Biochemist: How does a nanobody grip a surface that mixes greasy side chains, charges and exposed strand backbone? The target is the FDX-ACB domain of the phenylalanine--tRNA ligase beta subunit from Mycoplasma mycoides subsp. mycoides SC.

The target reads: SKFQSSSRDLTIEISNDLTYQKVLFNALSDVKYLKSHKIVDLYLDDNLIKNNTKALTIQFVFNDLEHQLTENEINQEFEKIIKNIKQMKVVIR

The starting nanobody reads: QVQLQESGGGLVQPGGSLRLSCAASGFTFDLALEYWVRQAPEKGLEWVSTILVKDGKTYYKDSVKGRFTVSRDNAKNTLYLQMNSLKPEDAAQYYCAKQVFDTSGDEDYGSEYKYRGQGTQVTVSS

Structure prediction before any mutation:
Amino acid sequence: SKFQSSSRDLTIEISNDLTYQKVLFNALSDVKYLKSHKIVDLYLDDNLIKNNTKALTIQFVFNDLEHQLTENEINQEFEKIIKNIKQMKVVIR
Amino acid sequence: QVQLQESGGGLVQPGGSLRLSCAASGFTFDLALEYWVRQAPEKGLEWVSTILVKDGKTYYKDSVKGRFTVSRDNAKNTLYLQMNSLKPEDAAQYYCAKQVFDTSGDEDYGSEYKYRGQGTQVTVSS
């Protein structure tokens, strides 16, 4: 793309019974301009173990081939991701 | 593709020790959790211990804390479980398991893989 990409990071706590791919398949269904996403960190502590969970940090990269995305456009799409994840009862932090 | 093979099980008396090994073939990952779980006859899988590969921190089920030690040899890509002061209730089929997050590929796309070995039997009897 001729235009700059921008990224947002999100940390989620996910049950050991759910996969990352299943969570994002549902979370990304109505999101525009998403170029890529990847896991950039994995975190664990005693509380997460007790809850049968783990924490993942996901980096989302936004870009469009036809115009430079504004901060407002990126924030709107990122907020869709957050909303969709919250509806799945996945903890964001 | 990662394949896991457990070994080191056997028959011991109460109070004895065993060291389990879990050899992994294939690729290694920094973003990974490695587990020991166990299953007694007609029971579900029970979590025993976890190590977080990136920092080496370890976590244990309360009933094994102080008796079991999980460790990893990075050069050999091998996970270990040192079991001391074994009790009859520790008798089970022991499995290692690995959950990895791979970001390789053209799409710079994270994916999650779970692997489990065939298990090794630990029997504790007087």

Structural biologist: It has to cover hydrophobic patches while finding partners for the polar groups it buries. All structures and binding changes here are computed, and none is measured. Numbering runs sequentially along each chain, not by an antibody scheme.

Biochemist: The first candidate binder has tryptophan in place of Thr50 and methionine in place of Gly110. What happens?

Structural biologist: It is predicted to bind worse. Trp50, in CDR2, rests against target Leu44 and Ile49, but Met110, in CDR3, only grazes target Gln21, and binder Phe101 leaves target Lys54. The starting design remains the incumbent, the base for subsequent swaps.

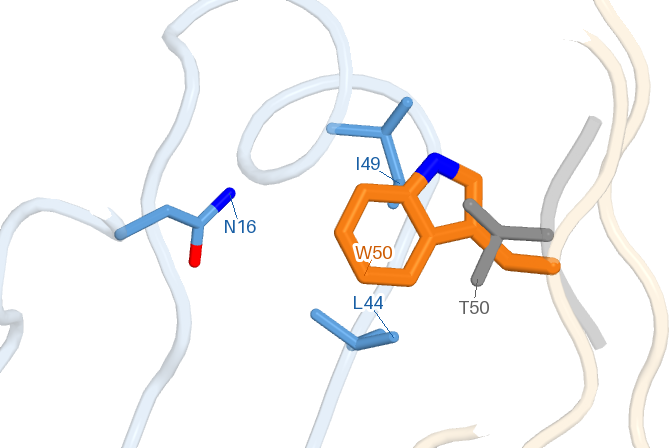
Tryptophan (orange) in place of Thr50 (gray), with target Leu44 and Ile49 in blue. Each close-up shows one of several predicted models, with close polar atoms joined by dashes; the text counts only contacts that most of the models share.

Biochemist: What about lysine in place of Gln99, serine in place of Thr103 and alanine in place of Lys114?

Structural biologist: Predicted affinity falls sharply. The original CDR3 residues meet target Lys54, Ile39 and Asn16, respectively. No reliable arrangement emerges afterward, so repulsion between binder Lys99 and target Lys54 is only a guess.

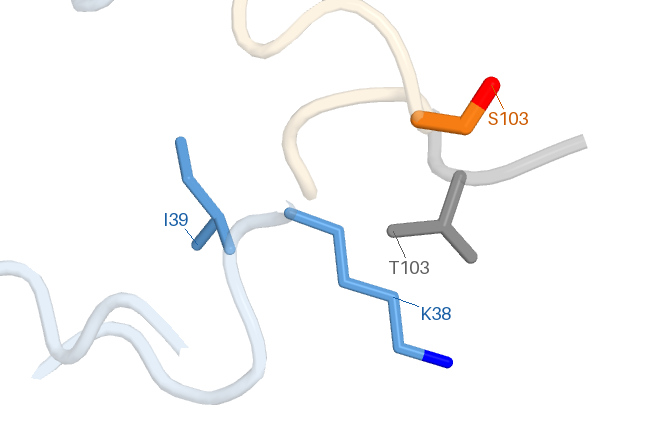
Serine in place of Thr103, with target Lys38 and Ile39.

Biochemist: And serine in place of both Tyr109 and Gly110?

Structural biologist: Predicted binding is improved, making this the incumbent. Binder position 109 still touches target His37. Where glycine offered little, Ser110 nestles against target Tyr20 and Ile39 and hydrogen-bonds to the latter's backbone. Binder Asp108 gains a backbone bond with target His37, suggesting that CDR3 settles along the strand.

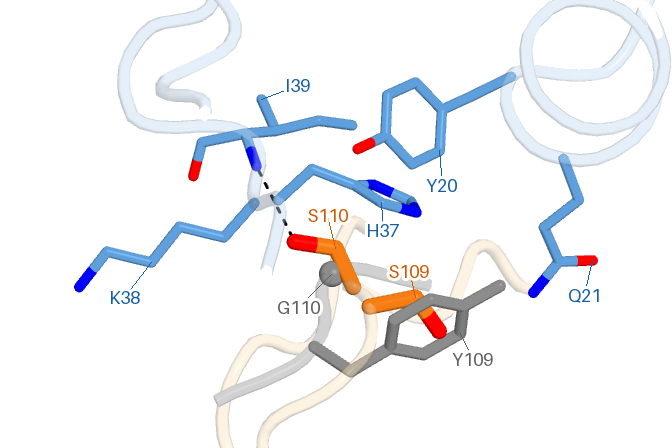
Serine in place of Tyr109 and Gly110, with target Tyr20, His37 and Ile39.

Biochemist: Phenylalanine in place of Leu33, with tyrosine in place of Ser109?

Structural biologist: The pair is predicted to stabilize the complex, and both carry forward. In CDR1, Phe33 keeps leucine's contacts with target Leu42 and Leu44 and adds target Lys54, while Tyr109 stays against target His37. Broader hydrophobic coverage may outweigh the hydrogen bonds lost by binder Lys54 and Lys114.

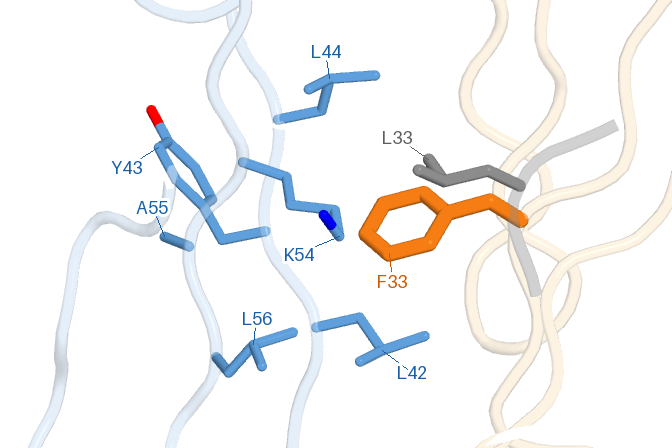
Phenylalanine in place of Leu33, with target Leu42, Leu44 and Lys54.

Biochemist: Tryptophan in place of Tyr59, and glycine in place of Asp108?

Structural biologist: Predicted binding is essentially unchanged, so the incumbent stays. Trp59, in CDR2, covers the same target residues but loses tyrosine's hydrogen bond to the Leu44 backbone. Gly108 keeps the backbone bond with target His37 but gives up target Ser36.

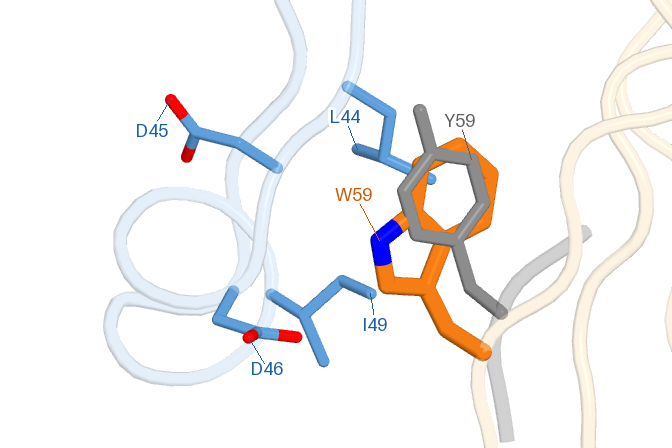
Tryptophan in place of Tyr59, with target Leu44, Asp45 and Ile49.

Biochemist: Suppose tryptophan in place of Tyr59 comes with glutamate in place of Gln99 and glycine in place of Asp102?

Structural biologist: That candidate is predicted to bind more tightly and becomes the incumbent. Glu99 turns a simple contact with target Lys54 into a salt bridge, and Trp59 now hydrogen-bonds to target Asp46. Binder position 102 has no steady partner either way. Charge pairing plausibly helps, but no swap is isolated.

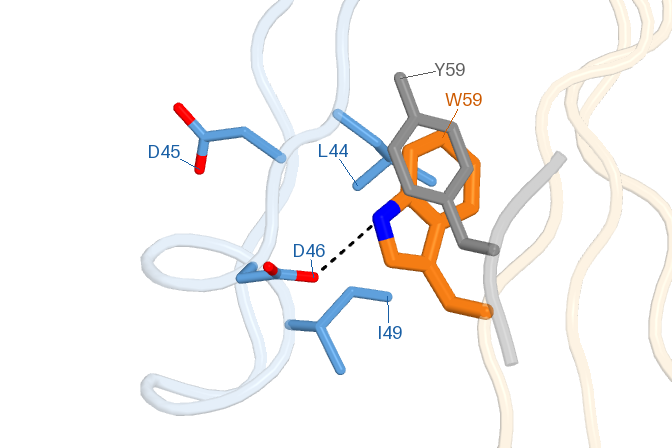
Tryptophan in place of Tyr59, with target Leu44, Asp46 and Ile49.

Biochemist: Phenylalanine in place of Leu31, valine in place of Phe33 and arginine in place of binder Lys54?

Structural biologist: These are predicted to destabilize the complex severely, leaving no trustworthy structure. Binder Leu31 and Phe33 both cover target Leu42 beforehand, and binder Lys54 pairs with target Asp41. Arginine keeps the charge, so altered shape is the likelier problem.

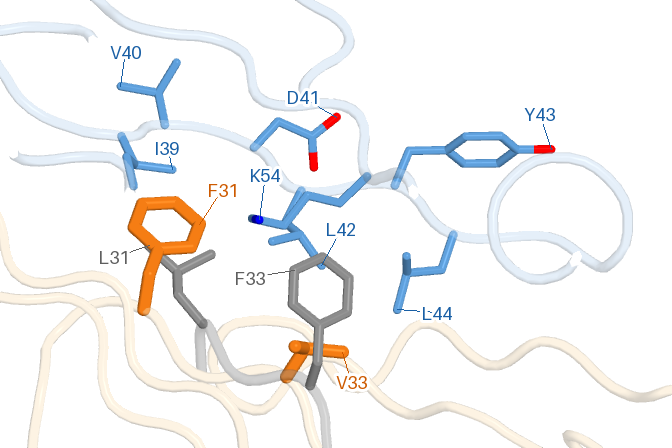
Phenylalanine in place of Leu31 and valine in place of Phe33, with target Ile39, Leu42 and Leu44.

Biochemist: How about lysine in place of Ala32, with valine in place of Phe33?

Structural biologist: Predicted binding is greatly reduced, and the new contacts are uncertain. Ala32 only brushes target Leu42. Lysine may bring charge near that greasy patch just as the shorter valine uncovers it.

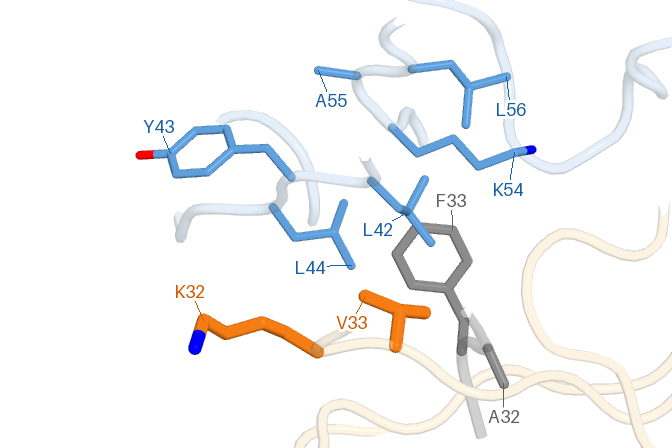
Lysine in place of Ala32 and valine in place of Phe33, with target Leu42 and Leu44.

Biochemist: Asparagine in place of Thr50, phenylalanine in place of Tyr109 and arginine in place of Glu112?

Structural biologist: This is predicted to bind far worse. The nanobody shifts, and although its position 50 stays marginal, Phe109 leaves the target's Lys35 to His37 stretch. Arg112 meets target Asn16, abandoning glutamate's hydrogen bonds to target Tyr20 and Gln21. CDR3 also loses its backbone pairing with target His37, which probably contributes.

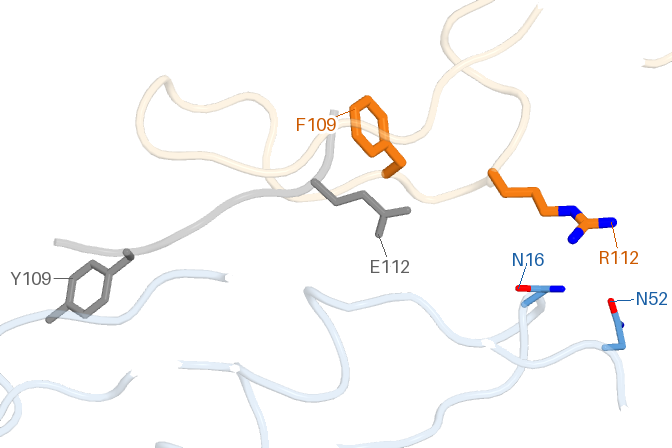
Arginine in place of Glu112 and phenylalanine in place of Tyr109, with target Asn16 and Asn52 and the old binder overlaid on the new pose.

Biochemist: Tyrosine in place of Leu31, and glycine in place of Ser110?

Structural biologist: Predicted affinity falls steeply. Tyr31 gains a hydrogen bond to the target's Val40 backbone but loses target Ile39. Gly110 forfeits serine's bonds to target His37 and Ile39, and binder Asp108 lets go too, suggesting a loosened loop.

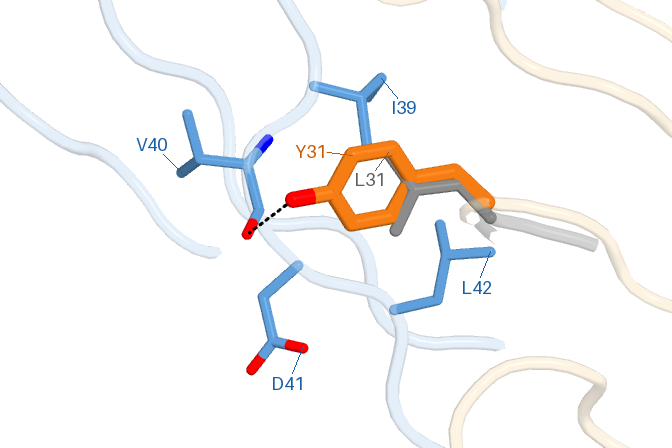
Tyrosine in place of Leu31, with target Ile39, Val40 and Leu42.

Biochemist: Phenylalanine in place of Leu31, with serine in place of Thr103?

Structural biologist: It is predicted to bind much more weakly. Phe31 trades target Ile39 for Val40, while binder position 103 has little contact before or after. Binder Asp108 detaches from target Ser36 and His37, so the ring may disturb how the nanobody sits.

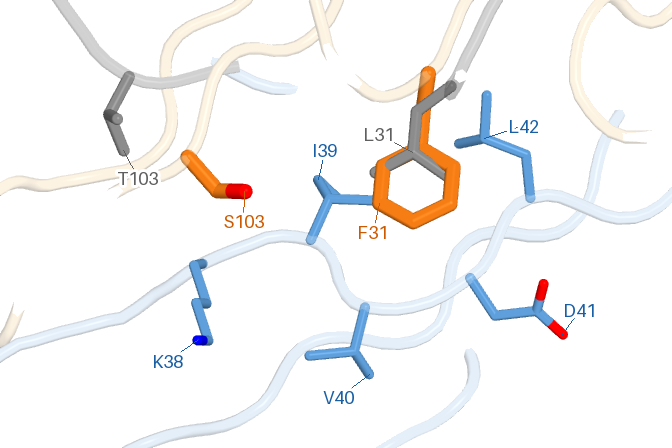
Phenylalanine in place of Leu31 and serine in place of Thr103, with target Lys38 through Leu42.

Biochemist: Tyrosine in place of both Leu31 and Trp59?

Structural biologist: Together they are predicted to destabilize the complex greatly. Leucine's fit against target Ile39 and tryptophan's bond to target Asp46 are at stake, but there is no dependable model of what replaces them.

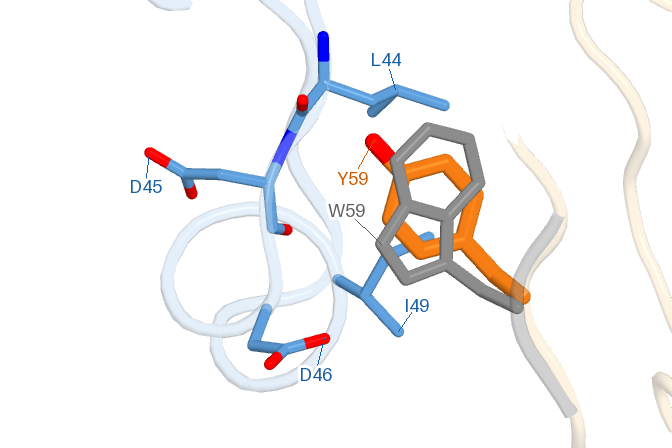
Tyrosine in place of Trp59, overlaid on the earlier pose, with target Leu44, Asp46 and Ile49.

Biochemist: Isoleucine in place of Leu52, and glutamate in place of Asp108?

Structural biologist: Predicted affinity holds about level, and neither is kept. Binder position 52 moves from target Leu42 to Tyr43 and Leu44. Glu108 preserves aspartate's contacts with target Ser36 and His37, consistent with a backbone bond that tolerates different side chains.

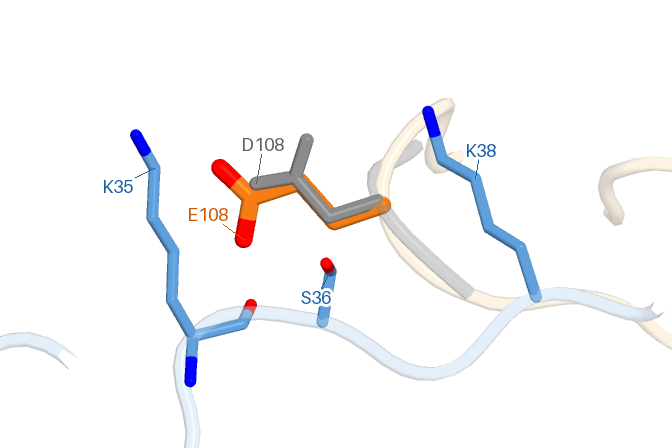
Glutamate in place of Asp108, with target Lys35, Ser36 and Lys38.

Biochemist: Tyrosine in place of Trp59, with glycine in place of Ser110?

Structural biologist: That candidate is predicted to bind much worse. Tyr59 regains its bond to the target's Leu44 backbone but loses target Asp46. Binder positions 108 and 110 both release the strand, so two separate anchors appear to suffer.

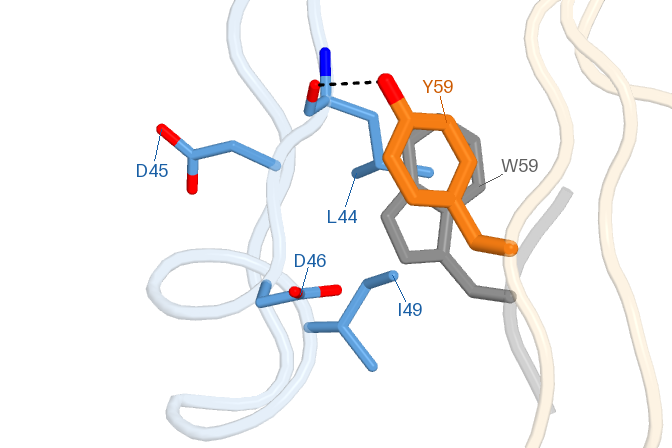
Tyrosine in place of Trp59, with target Leu44 and Asp46.

Biochemist: Isoleucine in place of Leu31, and aspartate in place of Ala32?

Structural biologist: Predicted binding is sharply reduced, which the contacts hardly explain. Ile31 retains target Ile39 and Leu42, though binder Ser110 loses target Tyr20. Asp32, like alanine, only skims target Leu42, but its charge may be costly there.

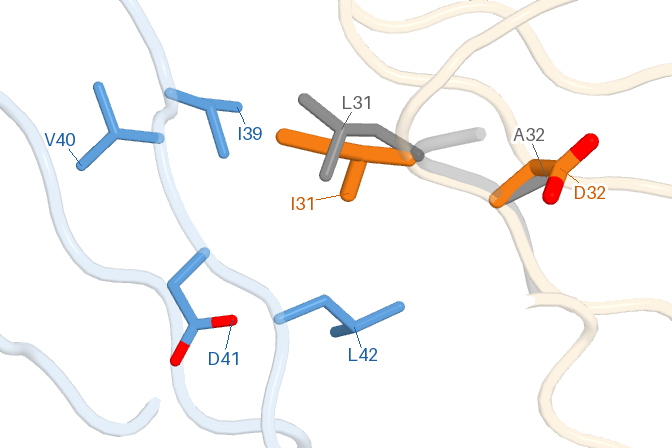
Isoleucine in place of Leu31 and aspartate in place of Ala32, with target Ile39 through Leu42.

Biochemist: Valine in place of Phe33, tyrosine in place of Trp59 and tryptophan in place of Ser110?

Structural biologist: Predicted affinity falls a long way. Val33 no longer reaches target Lys54, Tyr59 misses target Asp46, and Trp110 makes neither of serine's hydrogen bonds, perhaps being too bulky to lie against the strand.

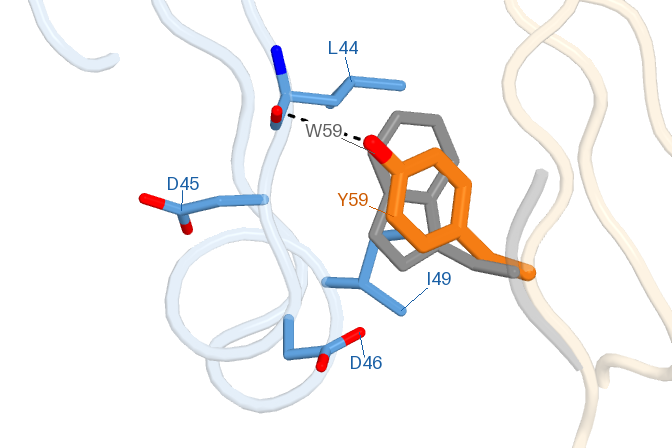
Tyrosine in place of Trp59, with target Leu44, Asp46 and Ile49.

Biochemist: Which design comes out best?

Structural biologist: The incumbent, carrying Phe33, Trp59, Glu99, Gly102 and Ser110, is predicted to bind far better than the start, with a confidently modelled interface.

Its sequence is: QVQLQESGGGLVQPGGSLRLSCAASGFTFDLAFEYWVRQAPEKGLEWVSTILVKDGKTWYKDSVKGRFTVSRDNAKNTLYLQMNSLKPEDAAQYYCAKEVFGTSGDEDYSSEYKYRGQGTQVTVSS

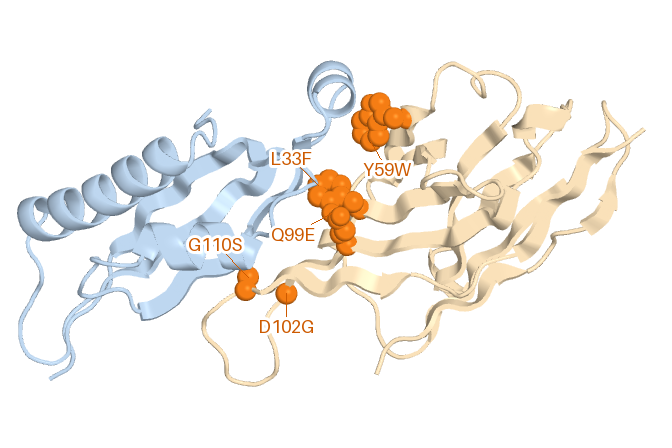
The final complex, with the target pale blue, the binder pale orange and side chains that differ from the start as orange spheres.

Biochemist: So what does this target want?

Structural biologist: The predictions favor hydrophobic cover over target Ile39, Leu42 and Leu44, supplied by binder Leu31, Phe33 and Phe101, with Trp59 reaching target Asp46 and Ile49. They favor complementary charges, binder Glu99 against target Lys54 and binder Lys54 against target Asp41. In CDR3, they favor a small, polar Ser110 bonding to the strand and Glu112 holding target Tyr20 and Gln21, while position 108 tolerates variety.

Because the swaps come in groups, the cautions are inferences. On the binder, avoid aromatics at 31, charge at 32, valine at 33, positive charge at 99 or 112, and either glycine or bulk at 110.